# Recognition of a bacterial immunity protein by a nanobody

The starting design was a 123-residue nanobody that lay against a helical face of its target, a bacterial protein of the colicin/pyocin immunity family, mainly through its CDR2 and CDR3 loops. All structures and binding effects described here came from computation, and none was measured.

Target sequence: MPMTYEEYLDEVTTLITEKYDLEDEAAIALVMAAQDKEYFCPHDDDPALRNLEQAHADARKLFKERQNFLA

Starting nanobody: QVQLVESGGGLVQAGGSLRLSCAASGATSGIRSMTWFRQAPGKEREFVAAVVRSGSITTYLPSVKGRFTISRDNAKNTVYLQMSSLKPEDTAVYYCGGSGLFFTRSASGVDYWGQGTQVTVSS

Structure prediction before any mutation:
Amino acid sequence: MPMTYEEYLDEVTTLITEKYDLEDEAAIALVMAAQDKEYFCPHDDDPALRNLEQAHADARKLFKERQNFLA
Amino acid sequence: QVQLVESGGGLVQAGGSLRLSCAASGATSGIRSMTWFRQAPGKEREFVAAVVRSGSITTYLPSVKGRFTISRDNAKNTVYLQMSSLKPEDTAVYYCGGSGLFFTRSASGVDYWGQGTQVTVSS
């Protein structure tokens, strides 16, 4: 079964903590900030975008651009 | 199994305050975030506030930000919603939710629901 939208955000949050060594709170804050900037709207609309390959890509992008999301 | 029990609802005049409590019991180790939602007659259940496991990160529905404060006491497995400057439009049944997710602002992300407590704000 495909990931739900909420499960997808949780997977991206998990990957940020595991791959980039952010504490849980920092990863949560980053994903919340991205969500608030509508980064995840396409993922909400399209279940095909909610997969592990895409989750790794989103985790990398959010981490690399974290200063833009948190500004 | 997890059981959530809300209390503290009631009738209050506009401008008044109430403190809601949500006591969690049972197999609560899998709950990472706690939420408050509300549902007015004829409306969908609406996100109000959420708090992460540590208590350090909170988020709010924009129309209640600055008036409501969510907090949790992990020693008591209890989450609170302090409501101030209440308005008639805050009238609703308030539901406590528990989730295994790091956080959620969506009803679909909630794994456990309480029975709800009525809040009525008179003008």
């Amino acid at each position: 079964m495909p990931m739900t939208y909420e499960e997808y955000l949780d997977e991206v949050t998990t990957l940020i903590t595991e791959k980039y060594d952010l504490e849980d709170e920092a990863a949560i804050a980053l994903v919340m900030a991205a969500q608030d900037k509508e980064y995840f709207c396409p993922h909400d609309d399209d279940p095909a975008l909610r997969n592990l390959e895409q989750a790794h890509a989103d985790a990398r992008k959010l981490f690399k651009e974290r200063q833009n999301f948190l500004a | 199994q997890v059981q959530l029990v809300e209390s503290g609802g009631g009738l209050v005049q506009a401008g008044g305050s109430l403190r809601l409590s949500c006591a969690a019991s049972g197999a609560t180790s899998g709950i990472r975030s706690m939420t408050w939602f509300r549902q007015a007659p004829g409306k969908e259940r609406e996100f109000v506030a959420a708090v992460v496991r540590s208590g350090s990160i909170t988020t709010y529905l924009p129309s209640v930000k600055g008036r409501f404060t969510i907090s949790r006491d992990n020693a008591k497995n209890t989450v609170y919603l302090q409501m101030s400057s209440l308005k008639p439009e805050d009238t609703a049944v308030y539901y406590c939710g528990g989730s295994g997710l790091f956080f959620t602002r969506s009803a679909s992300g909630v794994d456990y629901w309480g029975q709800g407590t009525q809040v009525t704000v008179s003008s």

Residues are numbered sequentially along each chain, without an antibody numbering scheme. The target presented a hydrophobic patch of Ile28, Val31 and Met32, flanked by acidic residues. In CDR3, Phe103 covered this patch, while Phe102 lay against the target's Asp10, Thr13, Asp24 and Ile28. From CDR2, Val52, Ile57 and Thr59 added nonpolar contact. Around this core, the nanobody's Arg32 and Arg105 formed salt bridges with Asp10 and Asp36, and its Ser54 hydrogen-bonded to Glu25.

Each variant was compared with the reference, meaning the best design up to that point.

## The hydrophobic patch

With tyrosine in place of the nanobody's Phe103, predicted affinity decreased sharply. The phenyl ring had rested on the target's Ile28, Val31 and Met32, and the variant could not be placed reliably on the target. Burying a hydroxyl is costly unless it finds a partner, and in this design it may have found none.

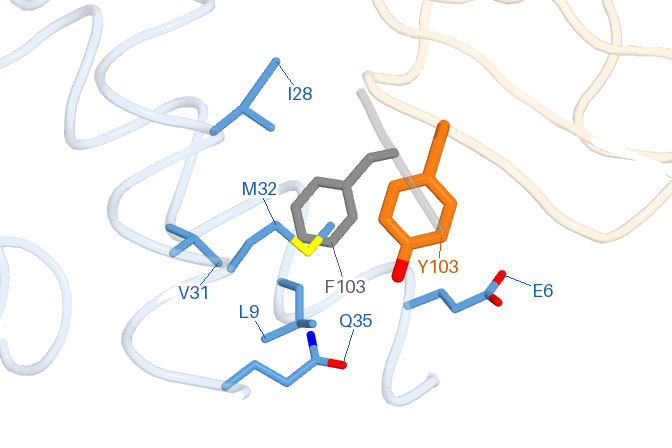
Tyrosine (new side chain, orange) in place of Phe103 (old side chain, gray), with the target's Ile28, Val31 and Met32 among the residues in blue. Only one of the repeated predictions is pictured each time, with dashes for its possible hydrogen bonds; only those that persist from model to model count as bonds in the text.

Isoleucine in place of Ser54, together with tryptophan in place of Phe103, was predicted to be very damaging. No dependable model of the complex emerged. Isoleucine could not repeat serine's hydrogen bond to the target's Glu25, and the larger indole may have fitted the patch poorly, but the two effects could not be separated.

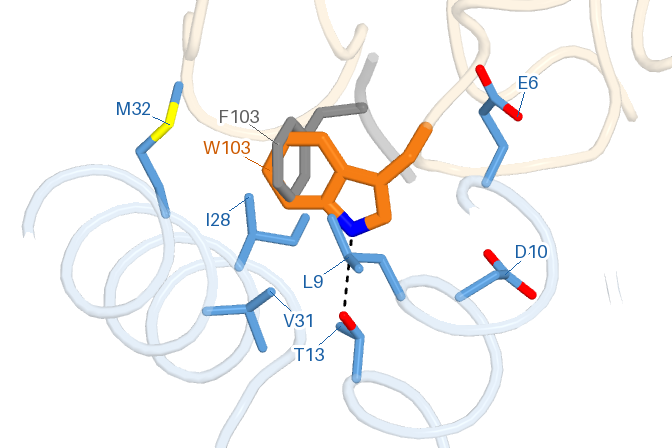
Tryptophan in place of Phe103, near the target's Leu9, Ile28, Val31 and Met32.

## CDR3 along Glu6, Asp10 and Gln35

Lysine in place of Arg32 in CDR1 and tyrosine in place of Arg105 in CDR3 were together predicted to improve binding. Lysine preserved the salt bridge to the target's Asp10. Tyrosine gave up the bridge to Asp36 but kept a hydrogen bond to Gln35, lay against that residue and added a backbone hydrogen bond to Glu6.

Neighboring contacts shifted too. Leu101 reached the target's Glu7 and Phe103 its Leu9, Ser106 traded packing against Glu6 for a backbone hydrogen bond, and Thr104 lost its bond to Glu6. The loop may have seated better overall, though neither swap could be credited alone. This variant became the reference.

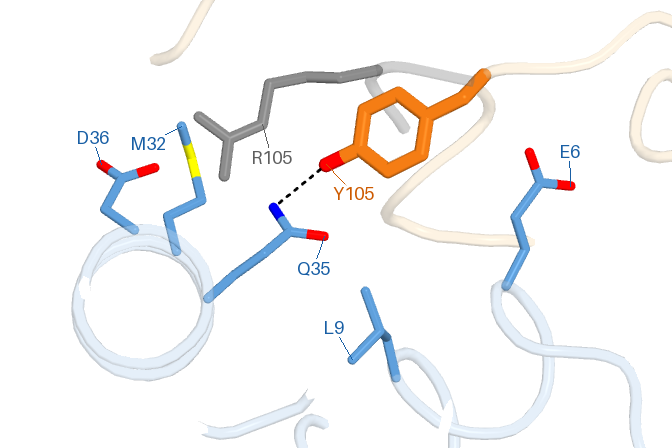
Tyrosine in place of Arg105, with the target's Glu6, Gln35 and Asp36.

Alanine in place of Gly109 increased predicted affinity. Glycine had only grazed the target's Glu6, whereas alanine sat against it. The methyl group probably filled a small gap and may also have stiffened CDR3. The swap was carried forward.

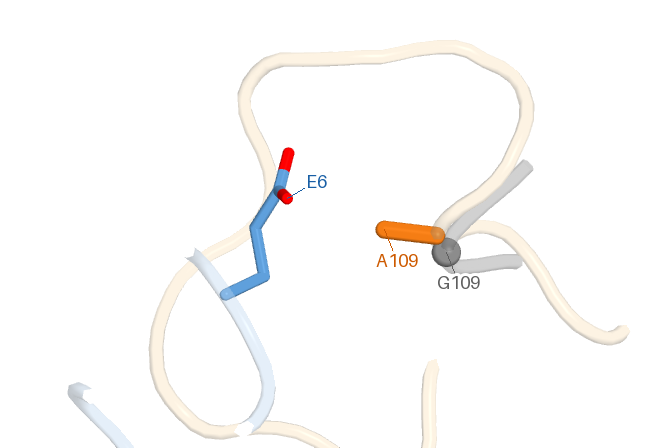
Alanine in place of Gly109, beside the target's Glu6.

Proline in place of Leu101 was expected to hurt binding badly. Leucine had stretched across the target's Glu6, Glu7 and Asp10, whose side chains offer methylene groups as well as charge. Proline has less reach and restricts the backbone, either of which might explain why the binding mode became uncertain.

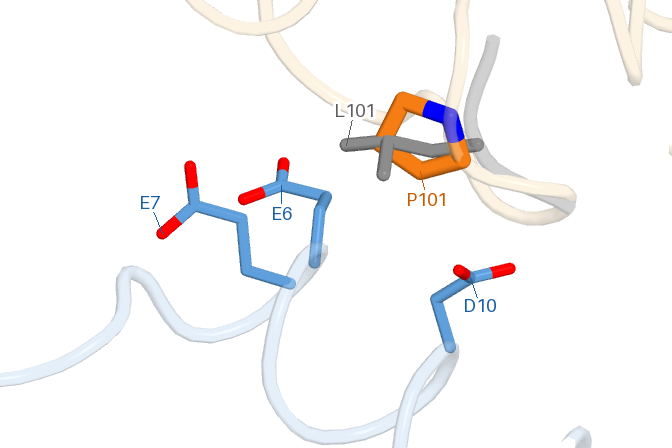
Proline in place of Leu101, near the target's Glu6, Glu7 and Asp10.

The next variant had lysine in place of Val52, asparagine in place of Leu101 and leucine in place of Phe102, and its predicted affinity decreased steeply. It gave no trustworthy structure. Plausible costs included a charge where valine had met the target's Ile28, a shorter polar group at 101, and the loss of the ring that had spanned Asp10, Thr13, Asp24 and Ile28.

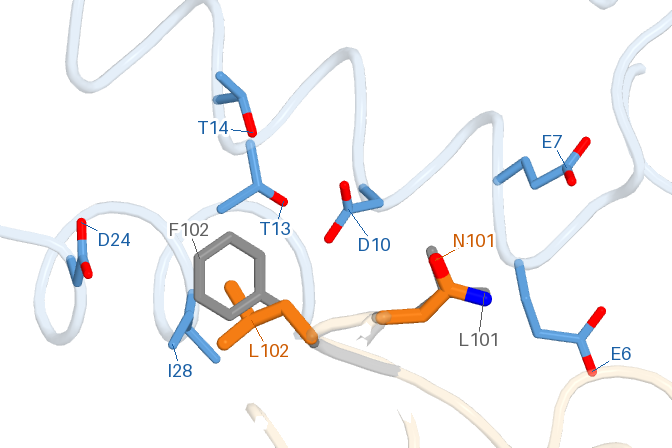
Leucine in place of Phe102 and asparagine in place of Leu101, laid onto the earlier design's pose near the target's Glu6, Asp10, Thr13 and Ile28.

Serine in place of Tyr105 was predicted to impair binding severely. In the reference, tyrosine lay against the target's Tyr5 and Gln35 and hydrogen-bonded to the latter. The variant's position was unresolved, but serine was presumably too short to supply these contacts, despite also having a hydroxyl.

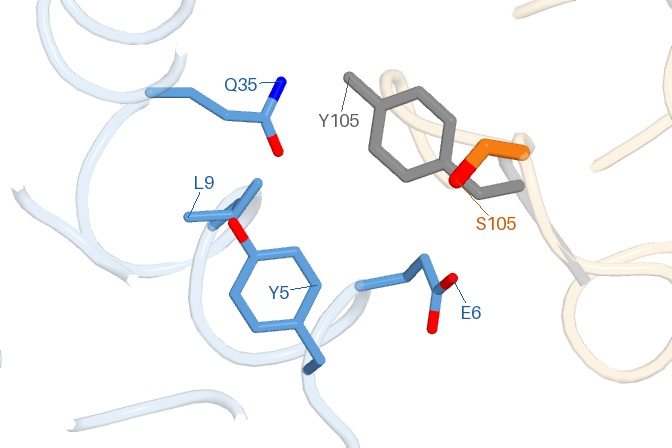
Serine in place of Tyr105, with the target's Tyr5, Glu6 and Gln35.

## The central rings and their neighbors

Histidine in place of Phe103 brought a large decrease in predicted affinity. Phenylalanine had been nestled among the target's Leu9, Ile28, Val31 and Met32, and the complex could no longer be modelled with confidence. The smaller, more polar imidazole was probably a poor match for these nonpolar side chains.

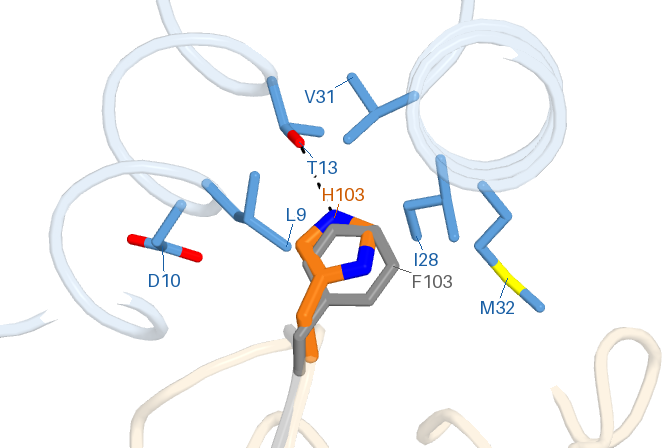
Histidine in place of Phe103, facing the target's Leu9, Ile28, Val31 and Met32.

Combining tyrosine in place of Ser56 with phenylalanine in place of Ser106 was predicted to be highly damaging. The serine side chains had hydrogen-bonded to the target's Glu25 and Glu6, respectively. The rings merely leaned on those glutamates, although the backbone bond from 106 survived. Phe102 also lost its packing against Asp10. Depriving the carboxylates of hydrogen-bond donors was a likely cost, with each swap's share unknown.

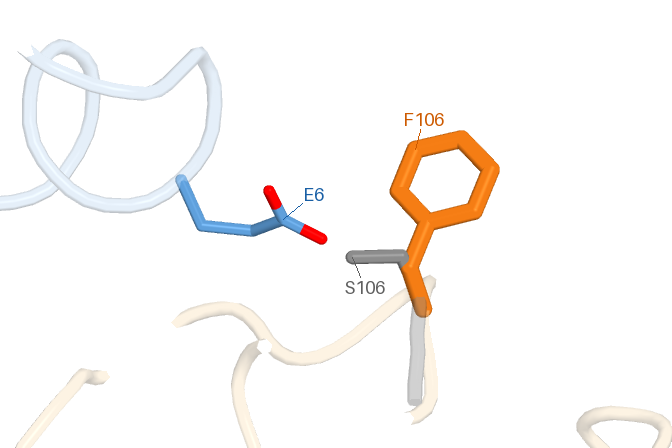
Phenylalanine in place of Ser106, beside the target's Glu6.

Tryptophan in place of Phe102 was expected to help binding, and it entered the reference. It retained the backbone hydrogen bond to the target's Asp10 and the contacts with Thr13, Asp24 and Ile28, but no longer rested on Asp10. No new partner explained the gain, though the broader ring may have covered the same surface more fully.

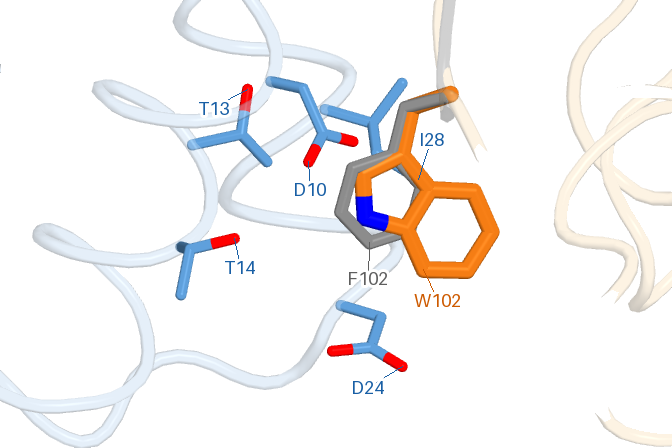
Tryptophan in place of Phe102, among the target's Asp10, Thr13, Asp24 and Ile28.

For histidine in place of Tyr105, predicted affinity decreased greatly. The contacts with the target's Tyr5 and Gln35 disappeared, leaving only a glancing approach to Glu6, and the neighboring Ser106 lost its backbone hydrogen bond to Glu6. Aromatic character alone seemed insufficient without tyrosine's reach.

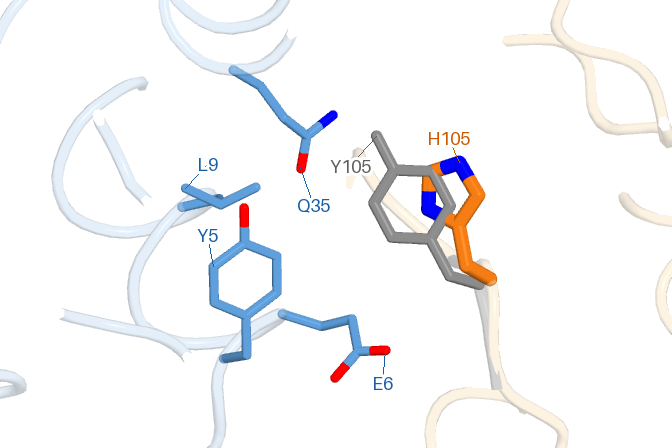
Histidine in place of Tyr105, with the target's Tyr5, Glu6 and Gln35.

Tyrosine in place of Trp102, valine in place of Thr104 and serine in place of Tyr105 were jointly predicted to impair binding heavily. Tyr102 exchanged packing against the target's Asp24 for a hydrogen bond, and position 104 remained marginal. Ser105 bonded to Glu6 but abandoned Tyr5 and Gln35, while Ser106 again lost its backbone bond. Since serine at 105 had been damaging alone in an earlier reference, it was the likeliest cause.

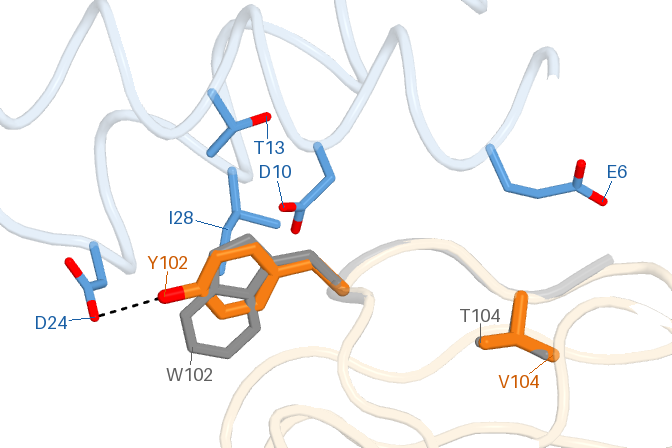
Tyrosine in place of Trp102 and valine in place of Thr104, near the target's Glu6, Thr13, Asp24 and Ile28.

Proline in place of Tyr105 was also expected to hurt considerably. No credible binding mode was found. As with serine and histidine, the side chain probably could not replace tyrosine against the target's Tyr5 and Gln35, and it may have distorted the loop as well.

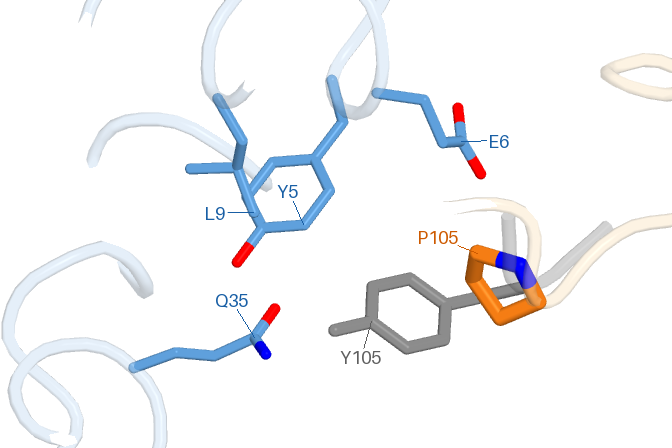
Proline in place of Tyr105, near the target's Tyr5, Glu6 and Gln35.

## CDR2 and CDR3 between the acidic flanks

A variant with tyrosine in place of Ser54, tyrosine in place of Phe103 and threonine in place of Ser106 was predicted to be advantageous, and it became the reference. Tyr54 lay across the target's Asp24 and Glu25, hydrogen-bonding to Asp24 where serine had bonded to Glu25. Thr106 kept serine's side-chain and backbone bonds to Glu6. Tyr103 left Met32, retained Leu9, Ile28 and Val31, and gained contact with Asp10 and Thr13, including a hydrogen bond to the latter.

The same swap at 103 had been very damaging in the starting design. The altered surroundings may now have let its hydroxyl find a partner, or the accompanying swaps may have outweighed a cost.

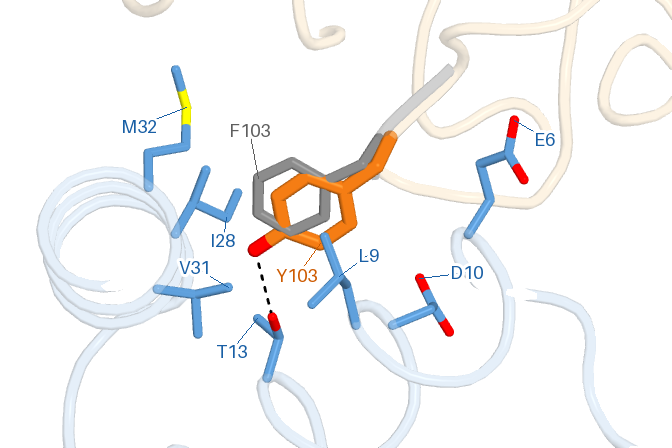
Tyrosine in place of Phe103, with the target's Leu9, Asp10, Thr13, Ile28 and Val31.

Predicted affinity decreased markedly with tryptophan in place of Val52, arginine in place of Tyr54 and valine in place of Trp102. Trp52 gained contact with the target's Asp24, Glu25 and Ile28, and Arg54 formed a salt bridge with Asp24. However, the packing of Tyr54 was gone, and Val102 held Ile28 and its backbone bond while losing Thr13 and Asp24. The new contacts apparently did not compensate for the missing rings.

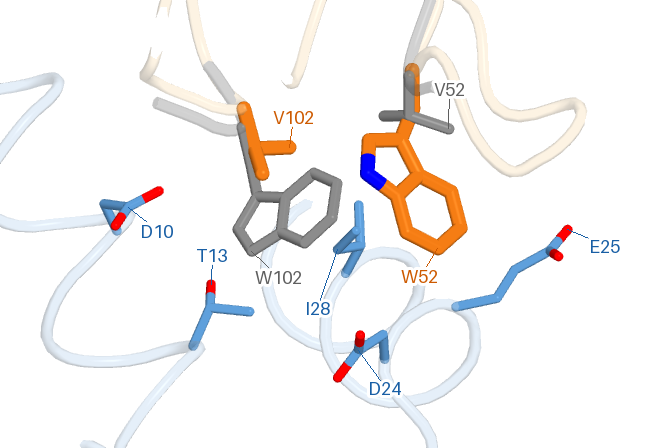
Valine in place of Trp102 and tryptophan in place of Val52, near the target's Thr13, Asp24, Glu25 and Ile28.

Aspartate in place of Tyr54, phenylalanine in place of Leu101 and glutamate in place of Tyr103 were predicted to be severely damaging as a set. The variant's placement was unreliable. On the earlier geometry, one new carboxylate would have faced the target's Asp24 and Glu25, and the other the hydrophobic patch beside Asp10, suggesting both repulsion and buried charge. The effect of the ring at 101 remained unknown.

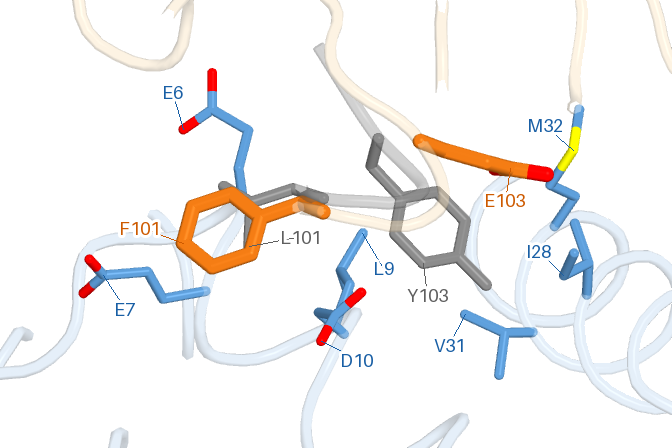
Glutamate in place of Tyr103 and phenylalanine in place of Leu101, laid onto the earlier design's pose near the target's Glu6, Asp10, Ile28 and Val31.

Glutamate in place of Gly100 was predicted to be tolerated, with essentially no change in binding. Both residues only skirted the target's Asp10, so the charge probably stayed clear of the interface. The swap was not retained.

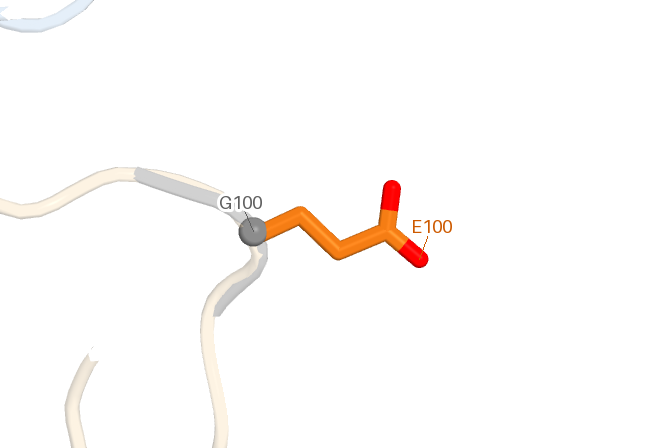
Glutamate in place of Gly100, with no target residue close enough to be drawn.

## The complete interface

The best design overall carried Lys32, Tyr54, Trp102, Tyr103, Tyr105, Thr106 and Ala109. It was predicted to bind far better than the starting nanobody, and its interface was modelled with confidence.

Final nanobody: QVQLVESGGGLVQAGGSLRLSCAASGATSGIKSMTWFRQAPGKEREFVAAVVRYGSITTYLPSVKGRFTISRDNAKNTVYLQMSSLKPEDTAVYYCGGSGLWYTYTASAVDYWGQGTQVTVSS

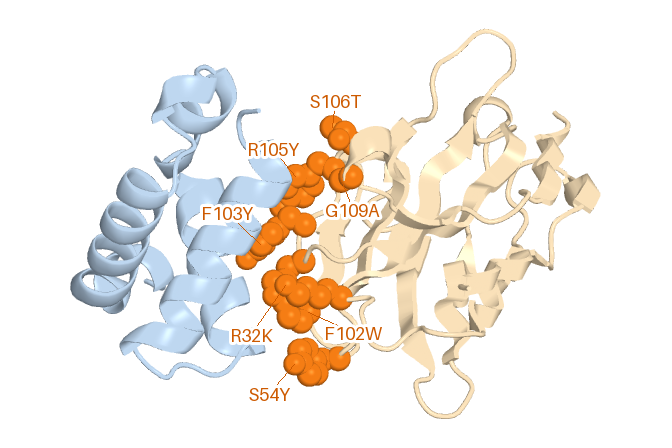
The final complex, with the target in pale blue, the nanobody in pale orange and the side chains that differ from the start as orange spheres.

The predictions favored a core of aromatic side chains in CDR3: tryptophan at 102 over the target's Thr13, Asp24 and Ile28, tyrosine at 105 against Tyr5 and Gln35, and a six-membered ring at 103 on Leu9, Ile28 and Val31. Phenylalanine served at 103, while tyrosine was favored only in a design where it bonded to Thr13. The nanobody's Ile57, Leu101 and Ala109 supplied nonpolar support.

Along the acidic flanks, the favored design offered positive charges and hydrogen-bond donors. Its Lys32 paired with the target's Asp10, Arg53 and Tyr54 with Asp24, Ser56 with Glu25, and Thr106 with Glu6.

The predictions argued against proline at 101 or 105, shorter replacements for Tyr105, and histidine at 103. Less directly, because these swaps came in combination, they discouraged aliphatic residues at 102, bulky rings at 56 and 106, and negative charge facing the target's carboxylates or hydrophobic patch.